The target is L-dopachrome isomerase from Clostridia.

Target sequence: MPYCEILTTTKVEKAEEMKLNHEIARIIEQIPGKSERWVMTHIQDETRMAFAGTNAAPAAMITVKTFGELAPEQYDMLTKSFCQSAAQLLKVPSDRLYVTYEPITHWGWDGANF

Starting antibody Fv, with VH and VL each numbered sequentially: VH: EVQLVQSGAEVKKPGASVKVSCKASGYTYIDDFNYWVRQAPGQGLEWIGEIFILKGKTNFNEKFKSRATLTVDTSTSTAYLELSSLRSEDTAVYYCARGSSMAYWGQGTLVTVSS VL: DIQMTQSPSSLSASVGDRVTITCKASQNIYYRLAWFQQKPGKAPKGLIRSADYLQSGVPSRFSGSGSGTDFTLTISSLQPEDFATYYCQQSEGFPFTFGQGTKVEIK

Predicted structure:
Amino acid sequence: MPYCEILTTTKVEKAEEMKLNHEIARIIEQIPGKSERWVMTHIQDETRMAFAGTNAAPAAMITVKTFGELAPEQYDMLTKSFCQSAAQLLKVPSDRLYVTYEPITHWGWDGANF
Amino acid sequence: EVQLVQSGAEVKKPGASVKVSCKASGYTYIDDFNYWVRQAPGQGLEWIGEIFILKGKTNFNEKFKSRATLTVDTSTSTAYLELSSLRSEDTAVYYCARGSSMAYWGQGTLVTVSS
Amino acid sequence: DIQMTQSPSSLSASVGDRVTITCKASQNIYYRLAWFQQKPGKAPKGLIRSADYLQSGVPSRFSGSGSGTDFTLTISSLQPEDFATYYCQQSEGFPFTFGQGTKVEIK
């Protein structure tokens, strides 16, 4: 049950949004059992962010919530993919992008918890 | 290491039912699907259906929907396929699979239906 | 149902050859295409998912490409252990469907 939130200073056009949603899903499916069929994405573009003392250059923050913990090598694999593929689609340099992971122990869907 | 271990070969008469088990080890993702695929002798692969491990929701190939039952026991990590009203054309190797895009497969269970 | 058509149905090649197998979907499946290898008497083995993502433990001589309706599996330098039948499979729509298979024989 992955939820991926993207906050970016850049504008994401409708066509780019679809490509970004597909790429997020493909990245997350690198984890066995994290089917894209359960991926929820939330994109907030044109946000105000400062990073490294400036807000004059593009920046983004990616937050990934998963039901349960992943292995350290799985987090490494996701970070590599996000910094390569998602950063390109967001038009944000990979060194101005954070990605963080939140394993969640209580996750509800369809009237019940997991 | 992920392993899917299936129950042994079965010989059945037409009209009977068969229940194939698939036990997973080294696989802890209950928010994923268990898939079932069969292969008739000398033929290609045919998707039977899937079950969402945690909640038991299923999707079937319409061809099997009236005769197939998929279940999962999460406490033993074991998925089951039950196929009823067997016919000779149901003779096949039955596979279970798990993981993104069916990355992990069981060894297969030969089901022979003969009169 | 979404039809998956593989080409060729069979091929023979020498060790070291570059081998290309194609898979065509009857409608847009975006990137939702996987490749499997099956050796005689064995279960299928996942090679590639999401058109171009290599599965864990799969040698780097295997690669996938394509999107939409046209997809390709490539073996850059064929090895003796690559003798097998290869299947593509779509996961865009139910029922999930497989191509008819491509048998690769080593000369």

All structures and binding effects described here are computed estimates, untested by experiment.

## Mutant 1

Q: Would F to E at VH position 33, with K to P at VH position 55, be preferred over the starting design?

A: No, predicted binding is about equal. In CDR-H1, F33 lies against the target's R37 and W38, while E33 instead hydrogen-bonds to its S35. In CDR-H2, P55 touches the target's W109 and F114, as K55 does. The pair could hide opposing effects, and the start remains the working design.

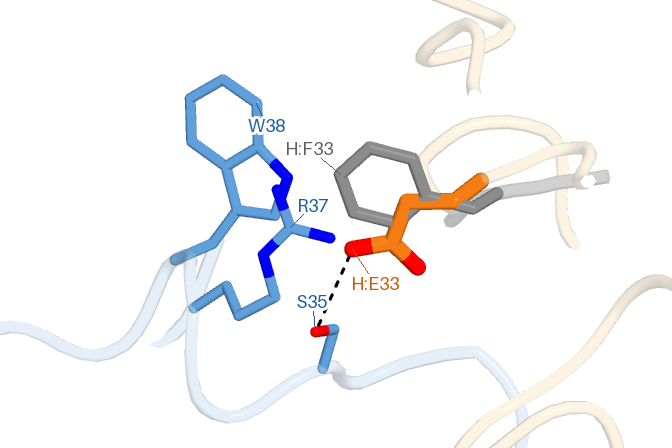
F to E at VH position 33 near S35, R37 and W38, with the old side chain gray, the new one orange and target residues blue. Dashes in these pictures mark polar contacts in a single prediction; the text follows the consensus of the predictions, so the two can differ.

## Mutant 2

Q: Up, down or flat: predicted binding after S to N at VH position 100?

A: Flat. This CDR-H3 residue keeps touching the target's E29, and the amide adds hydrogen bonds to the backbone of E29 and I31. Meanwhile VH Y29 loses the target's I31 and K34, which may offset the gain. The edit is not kept.

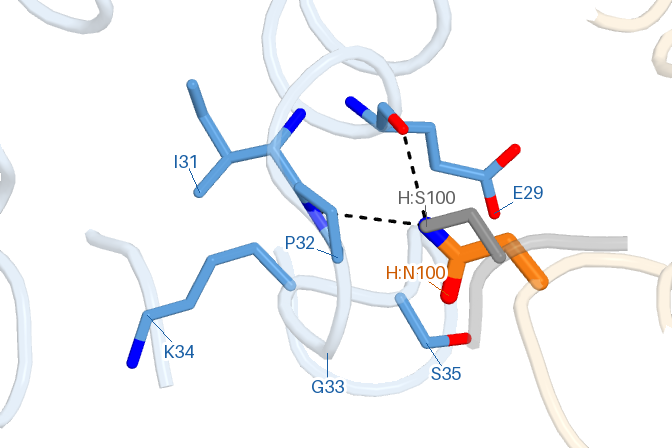
S to N at VH position 100, beside target E29 and I31 to S35.

## Mutant 3

Q: Does Y to E at VL position 53 undermine the working design's modelled binding?

A: No, it keeps pace. In CDR-L2, Y53 hydrogen-bonds to the target's E23 and rests on R26. Glutamate gives up both and puts a negative charge near the target's E29. New contacts elsewhere, including a hydrogen bond from VH Y35 to target R37, may compensate. The working design stays.

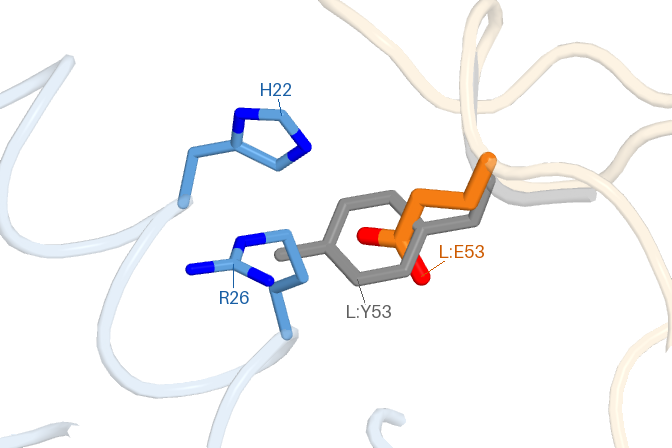
Y to E at VL position 53 near target H22 and R26, with the old binder laid onto the new pose.

## Mutant 4

Q: With K to R at VH position 55 and Y to R at VL position 53, is predicted binding better, worse or the same?

A: Better. Where VH K55 only leans on the target's W109 and F114, R55 lies along W109 and A112 and hydrogen-bonds to their backbone, a job suited to its broad guanidinium group. VL R53 trades the tyrosine's contacts for a hydrogen bond to the backbone of target R26. This mutant cannot apportion the credit, and both edits enter the working design.

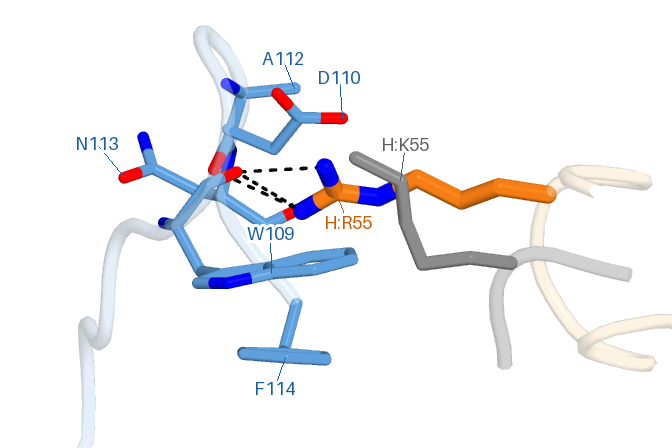
K to R at VH position 55, beside target W109, D110 and A112 to F114.

## Mutant 5

Q: Pick the word for expected binding after R to Q at VL position 32: stronger or weaker?

A: Stronger, by a wide margin. In CDR-L1, a salt bridge to the target's E36 becomes a neutral hydrogen bond. The neighbors also shift: VL Y31 leaves E36 and reaches target M18, VL S50 bonds to E36, and VL D52 bonds to target H22. The smaller glutamine may let these loops settle more closely, outweighing the lost charge pair. The edit is carried forward.

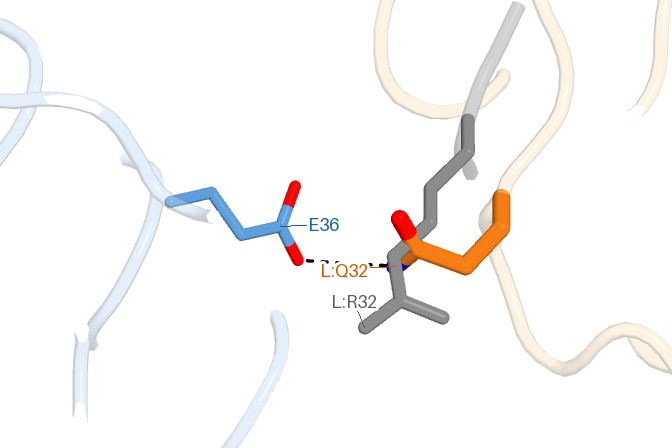
R to Q at VL position 32, beside target E36.

## Mutant 6

Q: Would R to F at VH position 55, with Y to E at VL position 30, be preferred over the working design?

A: No, the working design is predicted to bind better. VH F55 spreads across the target's W109, A112, N113 and F114, but cannot make arginine's backbone hydrogen bonds. In CDR-L1, E30 touches target M18 as Y30 does, though a carboxylate is a less natural partner for methionine. Either edit could be responsible.

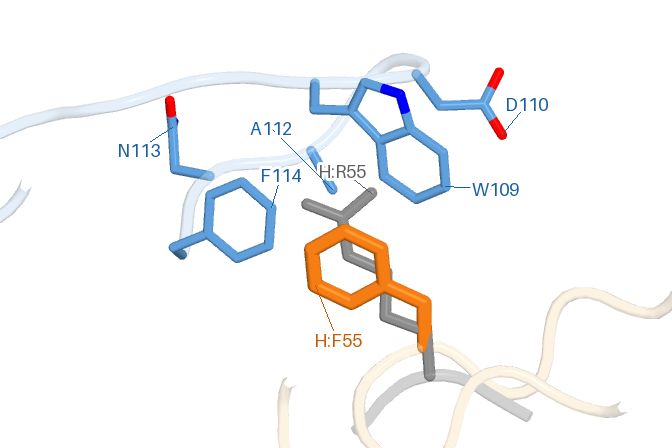
R to F at VH position 55, beside target W109, D110 and A112 to F114.

## Mutant 7

Q: Up, down or flat: modelled binding after F to W at VH position 52?

A: Down. Both rings meet the target's aromatic W38, W109 and F114. With tryptophan, however, nearby VH R55 loses its hold on target A112 and no longer lies against W109. The larger ring probably crowds its CDR-H2 neighbor, so F52 stays.

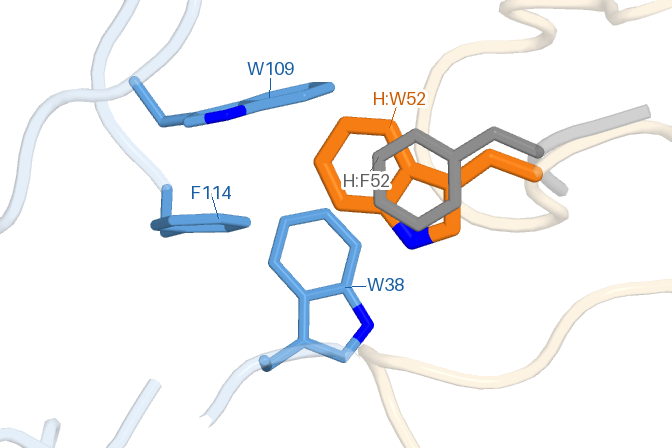
F to W at VH position 52, among target W38, W109 and F114.

## Mutant 8

Q: Does D to L at VL position 52 undermine the working design's predicted binding?

A: Yes, severely. This CDR-L2 aspartate both touches and hydrogen-bonds to H22 on a target helix. Leucine keeps the touch but cannot make the bond. The size of the loss suggests that this spot needs a polar partner, and that a similar shape is not enough.

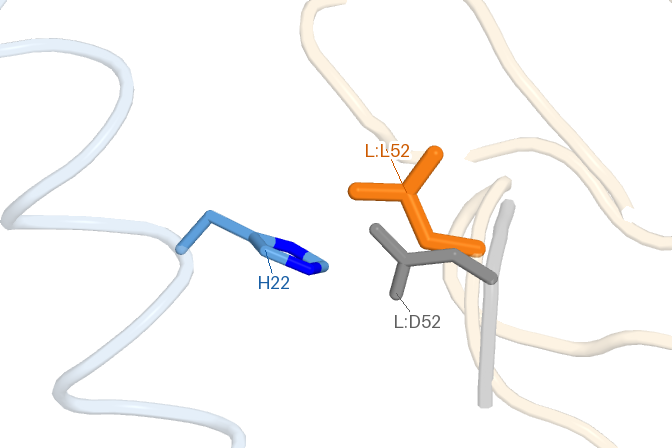
D to L at VL position 52, beside target H22.

## Mutant 9

Q: After R to K at VL position 53, is expected binding better, worse or the same?

A: Much worse. In the working design, R53 now rests on the target's R26 and forms a salt bridge with E29. Lysine does both, and also touches target H22 and bonds to its backbone. The contacts do not explain the drop, but keeping the charge is evidently insufficient.

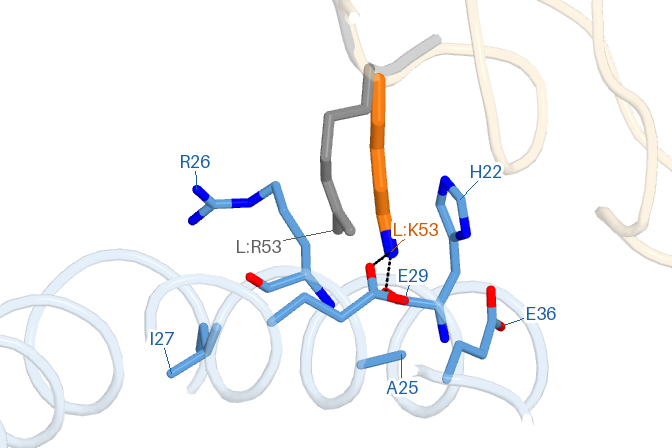
R to K at VL position 53, near target H22, A25 to I27, E29 and E36.

## Mutant 10

Q: Stronger or weaker: which describes predicted binding after D to R at VH position 31?

A: Weaker. In CDR-H1, D31 touches the target's M1 and W38, and its backbone hydrogen-bonds to W38. Arginine keeps M1 and reaches F67 and F114 but loses W38, while VH R55 stops lying against target W109. The lost backbone bond and a positive charge in this largely nonpolar patch are plausible costs.

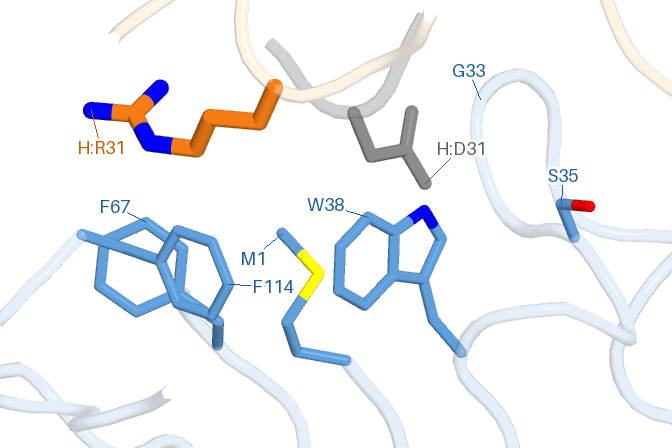
D to R at VH position 31, near target M1, G33, S35, W38, F67 and F114.

## Mutant 11

Q: Would S to N at VH position 100 be preferred over the present working design?

A: Yes, it is predicted to bind better. Serine now only grazes the target's E29 and S35, whereas the longer asparagine hydrogen-bonds to E29. The same edit was neutral in mutant 2. Here no other contacts are lost, which may be why it pays off. N100 joins the working design.

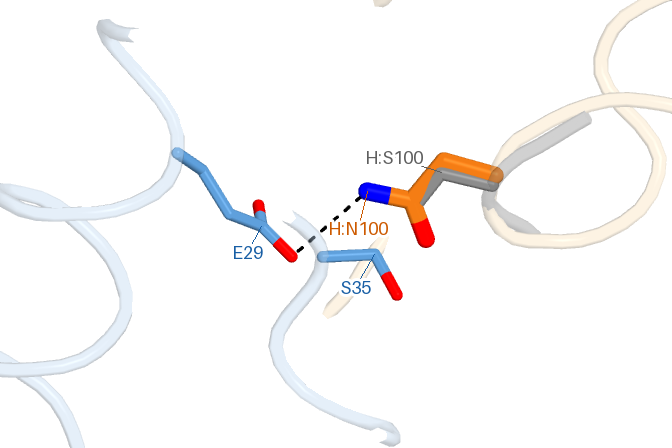
S to N at VH position 100, near target E29 and S35.

## Mutant 12

Q: Up, down or flat: computed binding after R to G at VL position 53?

A: Down. By now R53 hydrogen-bonds to the target's H22, lies along A25 and R26, and forms salt bridges with E29 and E36. Glycine merely brushes R26. VL D52 gains a salt bridge to that residue but loses its snug fit with H22. Losing arginine's network is the likely cost, so R53 stays.

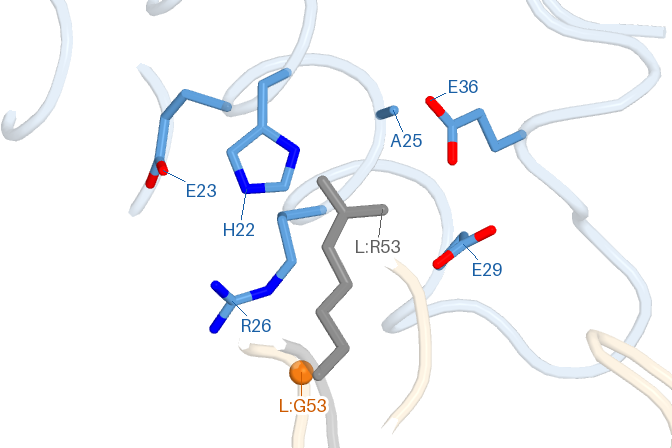
R to G at VL position 53, near target H22, E23, A25, R26, E29 and E36.

## Mutant 13

Q: Do D to Y at VH position 31 and Y to D at VL position 30 together undermine predicted binding?

A: No, the mutant holds level. VH Y31 meets the target's M1, F67 and F114, as arginine did, but it is uncharged and preserves the backbone bond to W38. VL D30 still touches target M18. Some packing is lost elsewhere, including that between VH L54 and target F114. Gains and losses may cancel, and neither edit is kept.

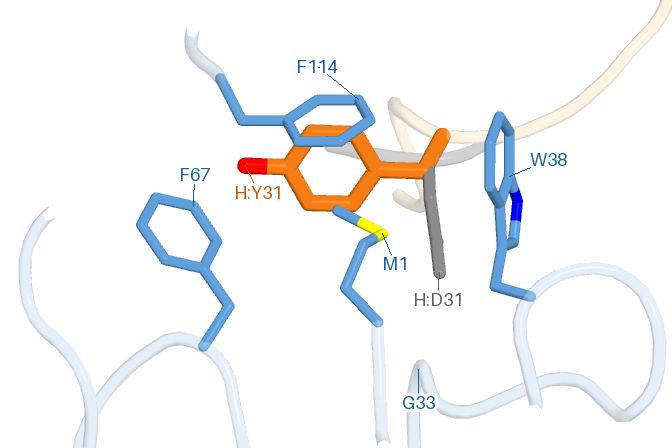
D to Y at VH position 31, near target M1, G33, W38, F67 and F114.

## Mutant 14

Q: Is modelled binding better, worse or the same after R to L at VH position 55?

A: Worse. Leucine touches the target's W109 and A112 just as arginine does, but its side chain offers their backbone no hydrogen bonds. With no other contacts changing, this suggests that those bonds contribute something packing cannot replace.

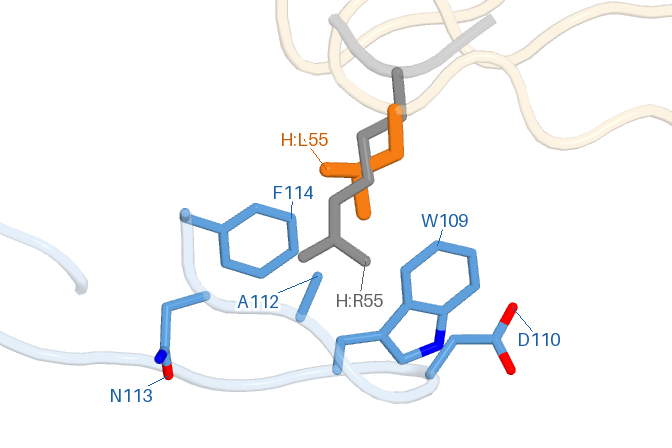
R to L at VH position 55, beside target W109, D110 and A112 to F114.

## Mutant 15

Q: Pick the word for expected binding after F to E at VH position 33 alone: stronger or weaker?

A: Weaker. Glutamate still touches the target's R37, but swaps ring packing against W38 for a hydrogen bond and forms no salt bridge. VH F52 also loses target F114, and VL R53 loses target A25 and E36. The ring seems to support the wider fit of this design. Mutant 1 tolerated the edit, but in another background and alongside a second change.

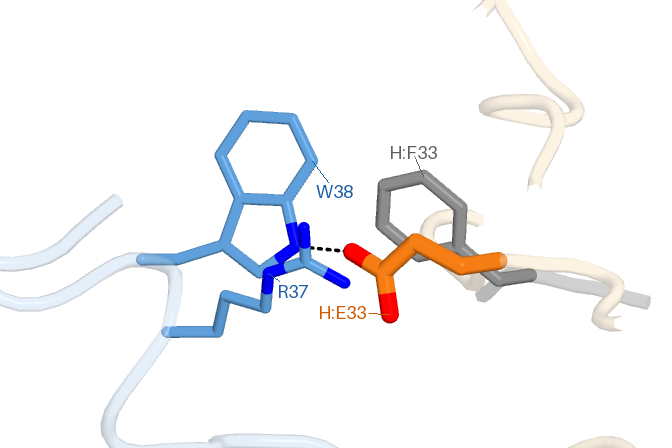
F to E at VH position 33, beside target R37 and W38.

## Mutant 16

Q: Would N to K at VH position 100 be preferred over the working design?

A: No, neither is predicted to bind better. In place of asparagine's hydrogen bond to the target's E29, lysine lies against E29 and bonds to the backbone there and at K34. It forms no salt bridge, so one hydrogen-bond donor appears simply to stand in for another. N100 remains.

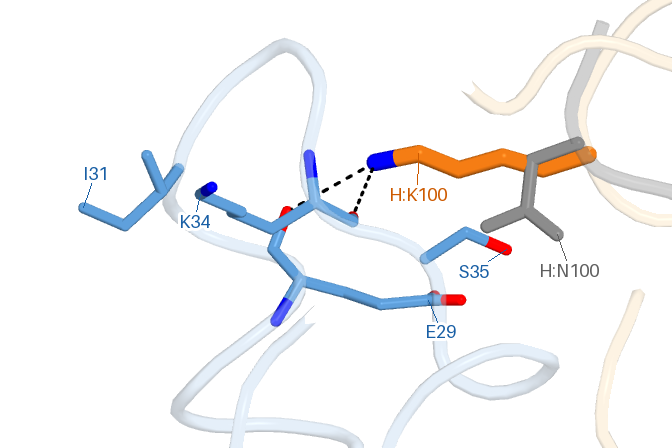
N to K at VH position 100, near target E29, I31, K34 and S35.

## Mutant 17

Q: Up, down or flat: predicted binding after R to K at VH position 55?

A: Down. Restoring the original lysine gives up the packing and backbone bonds at the target's W109 and A112, leaving a bond to the backbone of N113. Since the charge is unchanged, arginine's shape and spread of donors probably make the difference. This isolates a benefit of R55, at least in the present background.

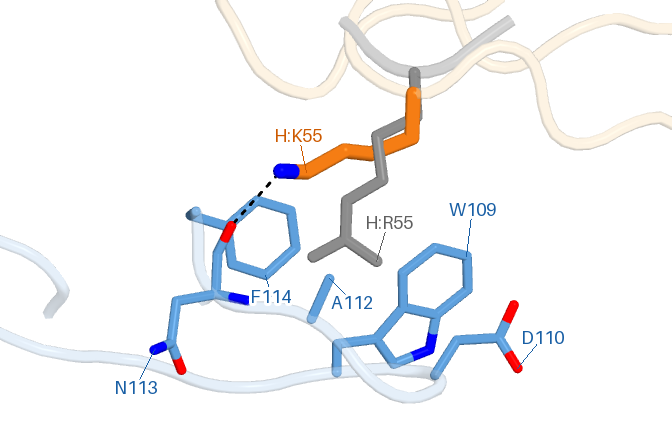
R to K at VH position 55, beside target W109, D110 and A112 to F114.

## The final design

The best design is mutant 11, predicted to bind far better than the start. It carries K to R at VH position 55, S to N at VH position 100, R to Q at VL position 32 and Y to R at VL position 53.

Final sequence: VH: EVQLVQSGAEVKKPGASVKVSCKASGYTYIDDFNYWVRQAPGQGLEWIGEIFILRGKTNFNEKFKSRATLTVDTSTSTAYLELSSLRSEDTAVYYCARGNSMAYWGQGTLVTVSS VL: DIQMTQSPSSLSASVGDRVTITCKASQNIYYQLAWFQQKPGKAPKGLIRSADRLQSGVPSRFSGSGSGTDFTLTISSLQPEDFATYYCQQSEGFPFTFGQGTKVEIK

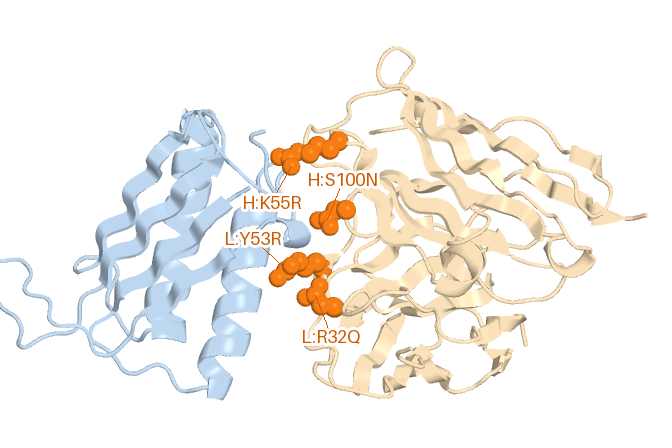
The final complex, with the target pale blue, the binder pale orange and side chains that differ from the start as orange spheres.

## What the target wants

Around the target's R37, W38, W109 and F114, the predictions favor phenylalanine at VH positions 33 and 52, with arginine at VH position 55 bonding to the backbone of W109 and A112. VH D31 bonds to W38 through its own backbone. Untested by any edit, VH Y35 and E50 hold target R37, and VH K57 pairs with target D110.

Along the target's H22 to E36, the predictions favor well-placed polar groups: aspartate at VL position 52 for H22, arginine at VL position 53 reaching H22, E29 and E36, and neutral glutamine at VL position 32 for E36. At VH position 100, asparagine or lysine serves as a donor near E29.

They disfavor leucine at VL position 52, glycine at VL position 53, tryptophan at VH position 52, arginine at VH position 31 and, in the final background, glutamate at VH position 33. They also argue against replacing VH R55 with a nonpolar side chain, or exchanging either introduced arginine for lysine.